# Recognition of a pentapeptide repeat protein by a helical minibinder

A glutamate stands in the middle of the site, its negative charge exposed on a loop between patches of hydrophobic side chains. It belongs to the target, a pentapeptide repeat-containing protein from Mamiellaceae, which was paired with a 67-residue minibinder made of two helices.

Target sequence: MVAGALTLTSCGPAAAEAGQKPPPVIDMPGGCTLEALDLFKDTRAKFSLEVGTGALPEAVLDLGGCDYSGQDLSGKILSGVIATGANFSNATLVGAEMSRAKGQDAIFTGADMRSVNAYEVNFGGSDLTNVDFDNAILTNARFGKGKGGEWAKLGGANWEGALLSSSDAQRVCENPTVDDYGKAILGCK

Starting binder: NPKKEKIKKQMKNVMKRMMKIMEKIQKVMDGDDDEDPELKKFQAKFLMNILMDYMNIFMILLQKMQD

Predicted starting complex, target first:
Amino acid sequence: MVAGALTLTSCGPAAAEAGQKPPPVIDMPGGCTLEALDLFKDTRAKFSLEVGTGALPEAVLDLGGCDYSGQDLSGKILSGVIATGANFSNATLVGAEMSRAKGQDAIFTGADMRSVNAYEVNFGGSDLTNVDFDNAILTNARFGKGKGGEWAKLGGANWEGALLSSSDAQRVCENPTVDDYGKAILGCK
Amino acid sequence: NPKKEKIKKQMKNVMKRMMKIMEKIQKVMDGDDDEDPELKKFQAKFLMNILMDYMNIFMILLQKMQD
């Protein structure tokens, strides 16, 4: 699904479509604290029980507007979160679990993302300038355009040791912001 | 064969991370009896989804070893 994703018509390609609803989205109820991200604190489950009377046992956390710049998020479990527009500049995300997160237009400038699990993360339009992806899992991750049509910024990113298929790497190579060292590591033309 | 050796290393890393997720699931299931059963279900399901993501990554790597 290209552009903007789901045409916003009532018969969107959310596909399996007819009758299936996305999980509810929950804003950060205690603000943008690191404690609110902890899976093993009962914040998410408790919030779901209190709001939905148990009818919504699973919810998607929305980090939009949150500023985690410079903070230590090592090993945090962020899988499936909406991180659109969130600020992770210079944060430490070493070993974090982020699979299937929506990272469009997020700010990761200078972040330490070594060994991150970014399986199927959408980084479209994000700022990944000077990010360290050493040993990161980037399988099926996307580095294309964000909601405003701007390419993800990849200058200075370290791809050494990143887990990318040949087709993943070629998709990254289509991004015009990859620098010369990135092109060499990814096998760009 | 250097390509296949790289894939083998990546598969080992994925398996190691899968094992860590399985350990977390076990900790949730062995948790204190005083904990809310609905919270345990949520935590286990959330971790199982992450495990499924790792299984998908592993299957992709396995397919590349077999081409």
């Amino acid at each position: 699904m290209v552009a903007g994703a789901l045409t916003l018509t009532s018969c969107g390609p959310a596909a399996a479509e007819a009758g299936q609803k996305p999980p509810p989205v929950i804003d950060m109820p205690g603000g943008c604290t690191l404690e609110a991200l902890d899976l093993f604190k009962d914040t998410r489950a408790k919030f779901s029980l209190e709001v939905g009377t148990g009818a919504l046992p699973e919810a998607v956390l929305d980090l939009g507007g949150c500023d985690y710049s410079g903070q230590d998020l090592s090993g945090k479990i962020l899988s499936g979160v909406i991180a659109t527009g969130a600020n992770f500049s210079n944060a430490t995300l070493v070993g974090a679990e982020m699979s299937r997160a929506k990272g469009q237009d997020a700010i990761f400038t200078g972040a330490d993302m070594r060994s991150v699990n970014a399986y199927e993360v959408n980084f479209g339009g994000s700022d990944l300038t000077n990010v360290d992806f050493d040993n990161a899992i980037l399988t099926n991750a996307r580095f294309g355009k964000g909601k405003g049509g701007e390419w993800a910024k990849l200058g200075g990113a370290n791809w050494e040791g990143a887990l990318l298929s040949s087709s993943d790497a070629q998709r990254v190579c289509e991004n015009p912001t990859v620098d010369d060292y990135g092109k060499a590591i990814l096998g760009c033309k | 064969n250097p390509k296949k050796e790289k894939i083998k290393k990546q598969m080992k890393n994925v398996m190691k991370r899968m094992m860590k997720i399985m350990e977390k699931i076990q900790k949730v299931m062995d948790g204190d009896d005083d904990e809310d059963p609905e919270l345990k279900k949520f935590q286990a399901k959330f971790l199982m989804n992450i495990l499924m993501d790792y299984m998908n990554i592993f299957m992709i790597l396995l397919q590349k070893m077999q081409d």

All structures and binding effects described here, however believable, were computed and not measured. Each trial introduced mutations into the reference, the best binder up to that point.

## The polar centre and its flank

Trial 1 combined F42W+D53W+Y54N. Binder F42 had rested against target R44, A45 and E58. Binder D53 had formed a salt bridge with target R100 and a hydrogen bond with S99, while binder Y54 had hydrogen-bonded to target N117 and the central glutamate, E97. Computed binding went down sharply. No reliable arrangement of the complex emerged. Disrupting the polar network was a likely cause, though the mutations could not be judged separately.

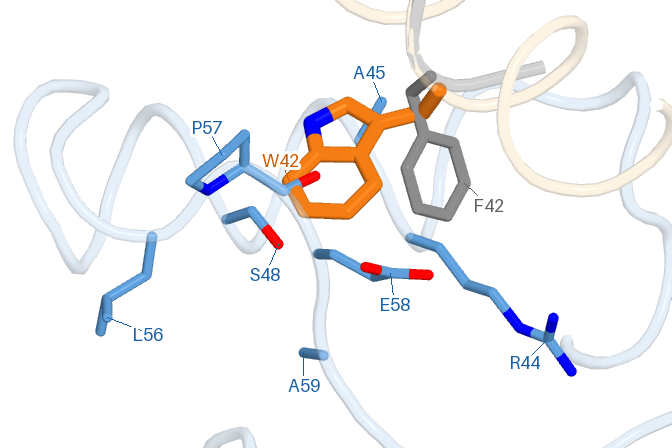
F42W near target R44, A45 and E58, with the variant laid onto the earlier pose (old side chain gray, new one orange, target residues blue). In every panel, a dashed line is a polar contact in that particular model; the description keeps to bonds found in a majority of the models.

Trial 2 tested R17L. The arginine had paired with target E97, hydrogen-bonded to the S115 backbone and lain against I137. Predicted affinity was far lower, and the binder's placement became uncertain. Leucine could have offered a surface to I137, but neither charge nor a side-chain hydrogen bond, which probably mattered more.

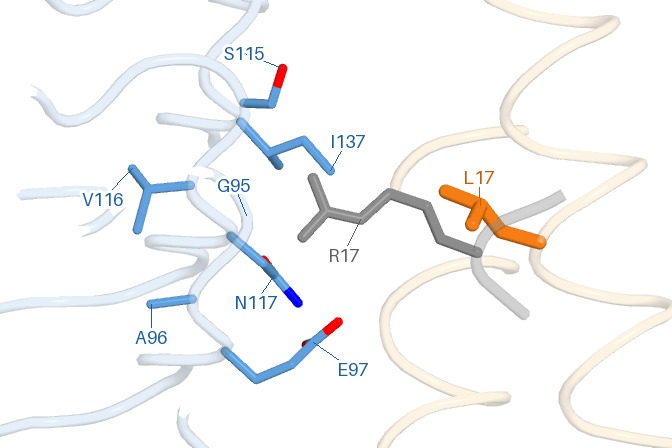
R17L beside target E97, S115 and I137.

In trial 3, L39M+L47I+D53L, the outgoing residues were binder L39, which touched target D42 and A45, binder L47, which touched the target's own L39, and D53, the partner of target R100. The predicted effect was strongly negative, with no dependable pose. The first two mutations were conservative, making loss of the aspartate the likeliest explanation.

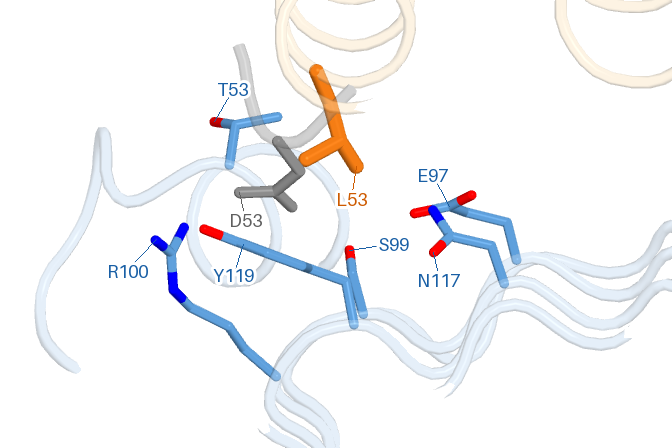
D53L among target S99, R100 and Y119.

Trial 4 made L39I alone, replacing the leucine next to target D42 and A45. Computed binding was essentially unchanged, and the reference stayed. Isoleucine kept only the A45 contact, suggesting that touching D42 contributed little.

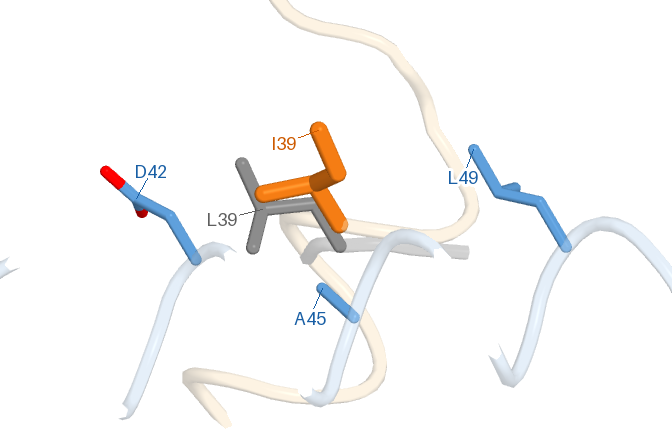
L39I near target D42, A45 and L49.

Trial 5 brought together Q10M+L39F+D53Q. Binder Q10 had leaned on target L163, L39 on target D42 and A45, and D53 on target S99, R100 and Y119. Predicted affinity was much lower. The complex could not be modelled with confidence. Glutamine can hydrogen-bond but cannot form a salt bridge, a possible explanation that the accompanying mutations left unproven.

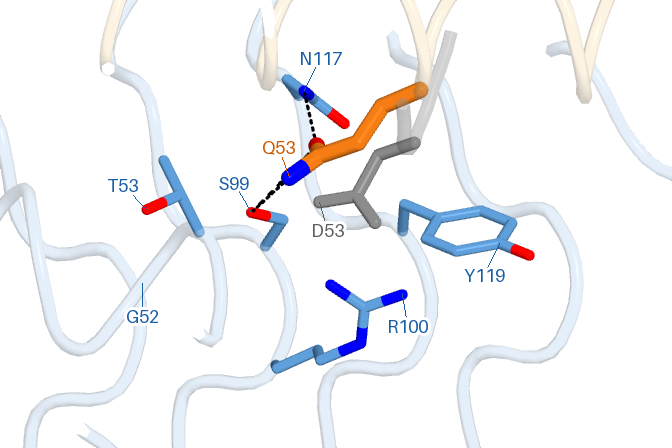
D53Q facing target S99, R100 and Y119.

## Around target L39, F40 and S79

Trial 6 introduced Q43K, where the glutamine had hydrogen-bonded to the backbone of target L39 and touched F40. Computed binding went up, and the variant became the reference. Lysine lost the hydrogen bond but lay against both target residues. Its long aliphatic stem may have suited that patch, although these contacts explained the gain only in part.

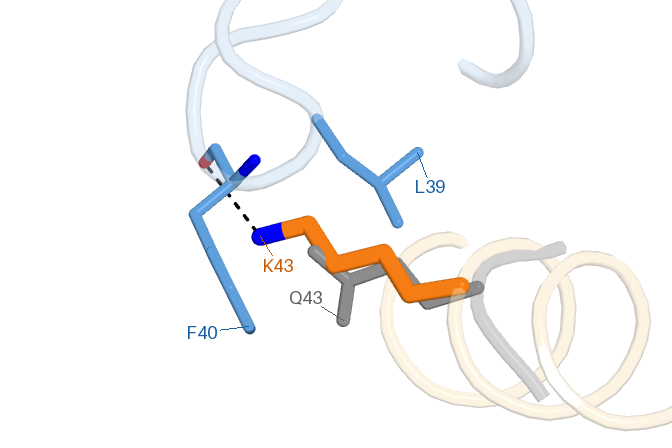
Q43K against target L39 and F40.

Trial 7 tried R17K. In this reference, the arginine's steady contact was its hydrogen bond to the target S115 backbone. The predicted effect was negative and large, and no trustworthy pose remained. Since lysine preserved the charge, the site apparently needed arginine's reach and its flat, hydrogen-donating guanidinium group, both of which leucine also lacked.

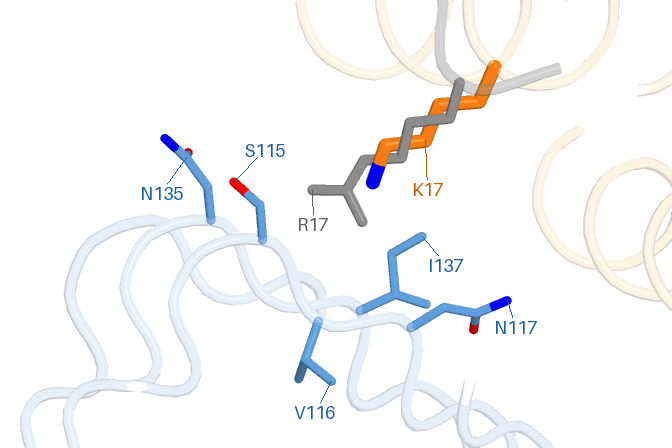
R17K near target S115, N117 and I137.

In trial 8, R17L+E38Y+F42Y replaced that same arginine, a glutamate that grazed target L56, and a phenylalanine nestled among target L39, R44, A45 and L56. Computed binding went down steeply, leaving the docking unresolved. R17L alone had done as much earlier, so little could be learned about the tyrosines.

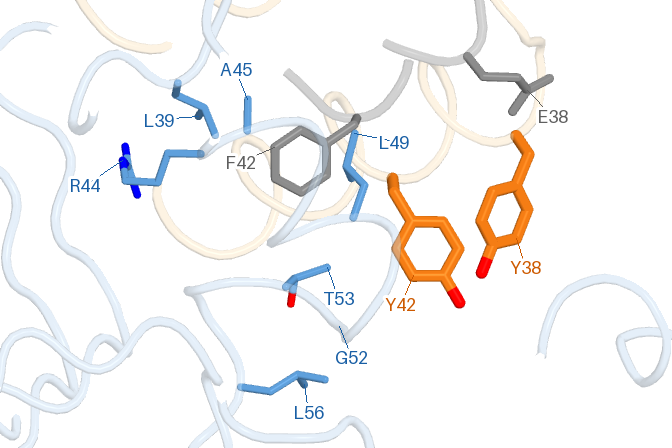
F42Y and E38Y near target L39, R44, A45 and L56.

Trial 9 added a single hydroxyl through F46Y, on a ring that had contacted target L39, R44, I77 and S79. Predicted affinity was far higher, and Y46 was carried forward with K43. The tyrosine kept its contacts except with R44 and hydrogen-bonded to the S79 backbone. Binder D53 also settled against target S99 and R100, while K43 eased away from target L39. The hydroxyl probably anchored a ring that already fitted its hydrophobic surroundings.

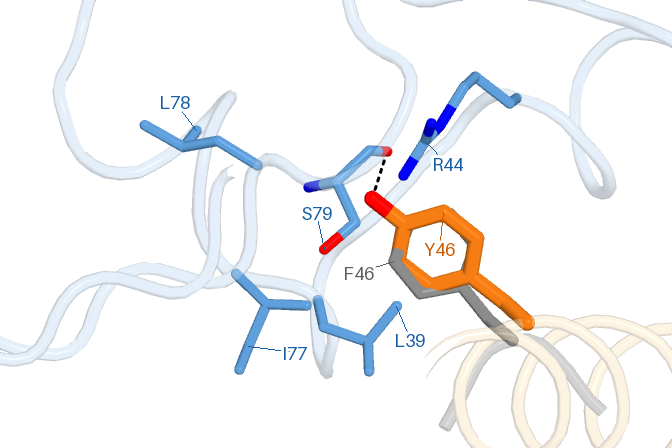
F46Y among target L39, I77 and S79.

Trial 10 applied K8R+I21M+K43L. Binder K8 had no persistent target contact, I21 lay against target E97, and K43 now only brushed target L39 and F40. Computed binding went down. R8 stayed off the target, M21 still met E97, and L43 sat against both L39 and F40, though binder L39 lost target A45. Closer hydrophobic contact thus did not ensure a gain, and no single mutation could be blamed.

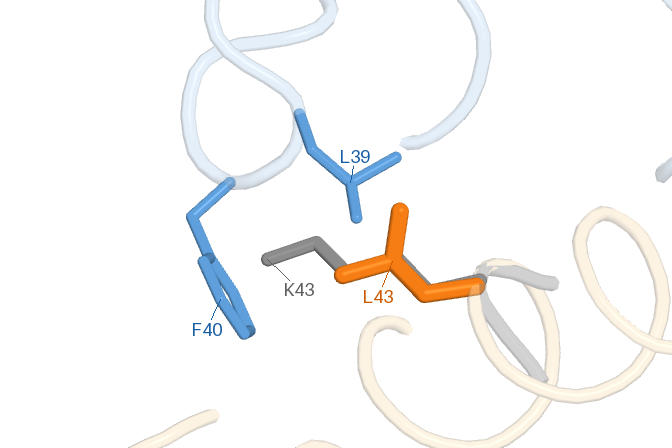
K43L beside target L39 and F40.

In trial 11, K43E reversed the charge of the lysine skimming target L39 and F40. Predicted affinity was lower. The glutamate touched target K41 instead, while binder V28 lost target F40, and binder Y46 and L47 lost target L39. Meeting an opposite charge apparently did not compensate for loosening the hydrophobic patch.

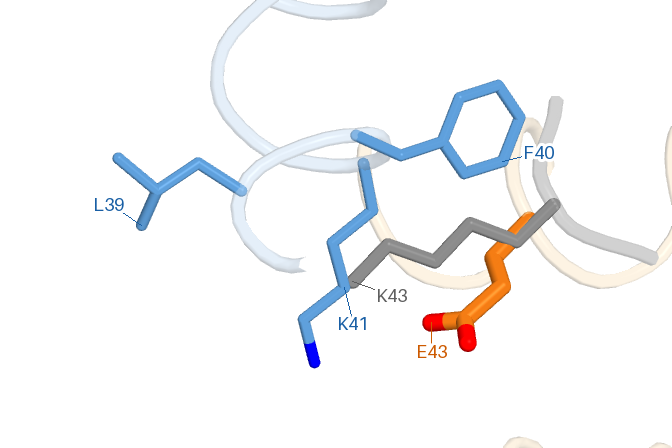
K43E near target L39, F40 and K41.

## Along the repeat loops to the edges of the site

Trial 12 combined V28M+Y54D+I57Y. Binder V28 had touched target F40, Y54 had hydrogen-bonded to target E97 and N117, and I57 had fitted against target Y119 and I137. The predicted effect was heavily negative, and no credible pose was found. Aspartate could have been repelled by E97, and the two larger side chains might have crowded the interface.

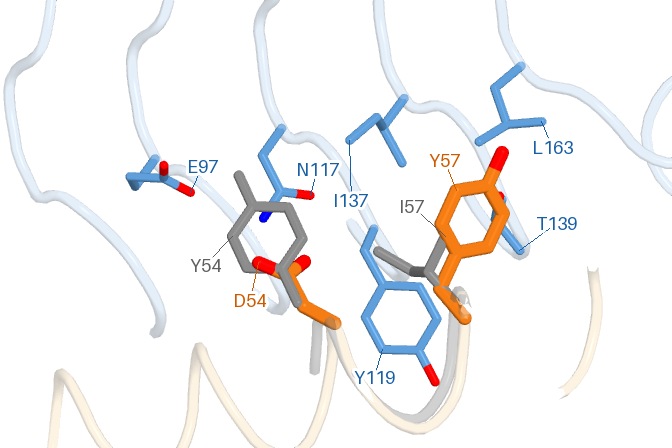
I57Y and Y54D near target E97, N117, Y119 and I137, with the variant laid onto the earlier pose.

Trial 13 made K27V+D36L+I50A. Binder K27 had rested on target F40, the loop residue D36 had glanced off target L49, and I50 had covered target S79. Computed binding went down by a wide margin. The binder had no well-defined position. Alanine may have left a cavity over S79, but the other mutations could also have contributed.

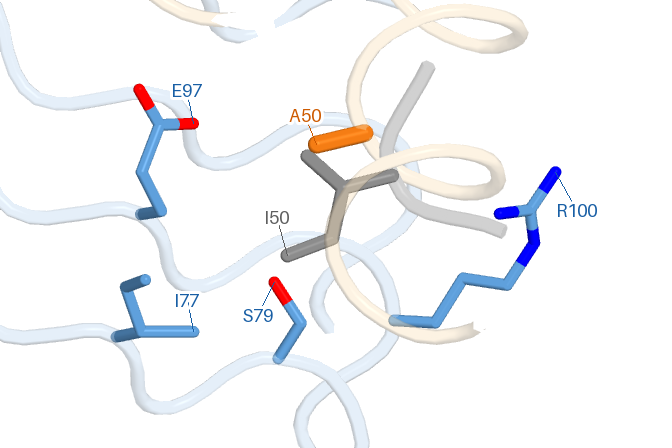
I50A near target I77, S79 and E97.

Trial 14 introduced K6M+Q10H+K64M. Binder K6 had made no lasting contact, Q10 had touched target L163, and K64 had just reached target L164 and S165. The predicted effect was positive, and all three mutations entered the reference. H10 contacted target N135 and L163 and hydrogen-bonded to the G161 backbone. M64 lay against target L163 and S165, while M6 skimmed G161 and A162. Binder R17 gained a hydrogen bond to the target A96 backbone, though binder L47 lost target L39 and Y54 lost I137. Better enclosure of L163 plausibly helped, but the credit belonged to the set.

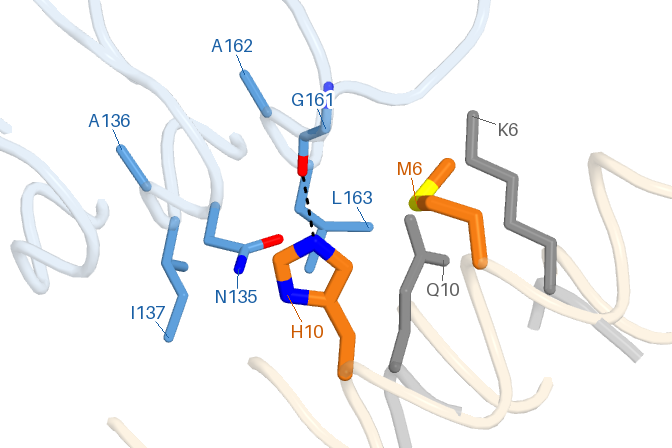
Q10H and K6M near target N135, G161, A162 and L163.

Trial 15 placed L39E at a binder position that by then only grazed target S48. The predicted effect was neutral, and the reference was retained. Glutamate touched target K46. As with isoleucine earlier, the indifference suggested a peripheral position.

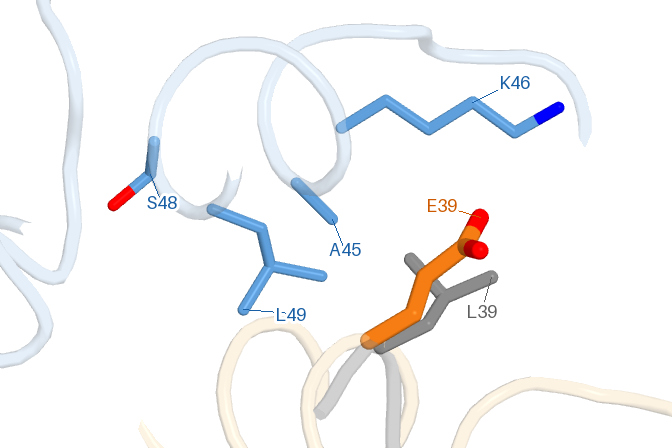
L39E near target K46 and S48.

Trial 16 tested L47V+Y54H+I60P. Binder L47 had contacted target F40, Y54 had both bonded to and lain against target E97 and N117, and I60 had touched target T139. Predicted affinity was lower. V47 still reached F40, and H54 kept the hydrogen bonds without the close fit. P60 made no steady contact, and binder M64 lost target L163 and S165. Proline probably disturbed the end of the helix, although the smaller ring at 54 may have shared the cost.

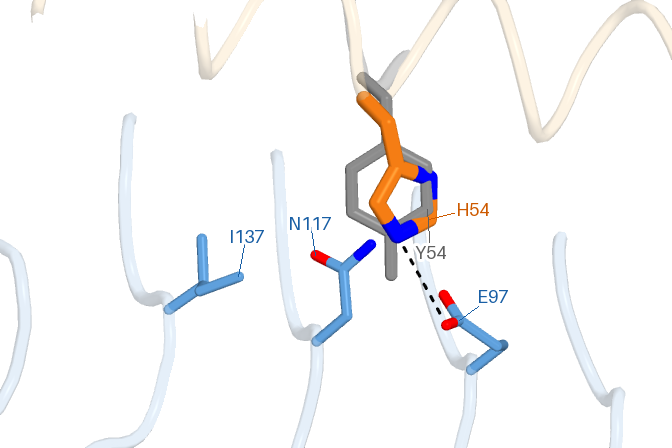
Y54H beside target E97, N117 and I137.

## The interface as a whole

The best design came from trial 14 and carried K6M+Q10H+Q43K+F46Y+K64M. Its predicted affinity was far higher than the starting binder's, and its interface was modelled with confidence.

Final binder: NPKKEMIKKHMKNVMKRMMKIMEKIQKVMDGDDDEDPELKKFKAKYLMNILMDYMNIFMILLQMMQD

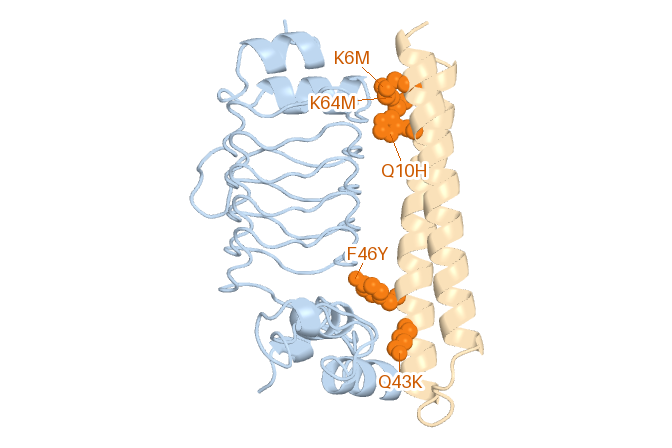
The final complex, with the target pale blue, the binder pale orange and side chains that differ from the start as orange spheres.

The predictions favored arginine at binder position 17, pairing with target E97 and bonding to nearby backbone, and tyrosine at 46, joining hydrophobic contact to a hydrogen bond with the S79 backbone. Lysine at 43 was preferred over glutamine or glutamate. H10 and M64, gained together with M6, flanked target L163.

On evidence from combined mutations only, the predictions also favored keeping D53 opposite target R100, Y54 against target E97 and N117, and isoleucines at 50 and 57. Binder position 39 accepted either isoleucine or glutamate. The changes to avoid were leucine or lysine at 17, an acid at 43 and, more tentatively, loss of the charge at 53 or proline within the second helix.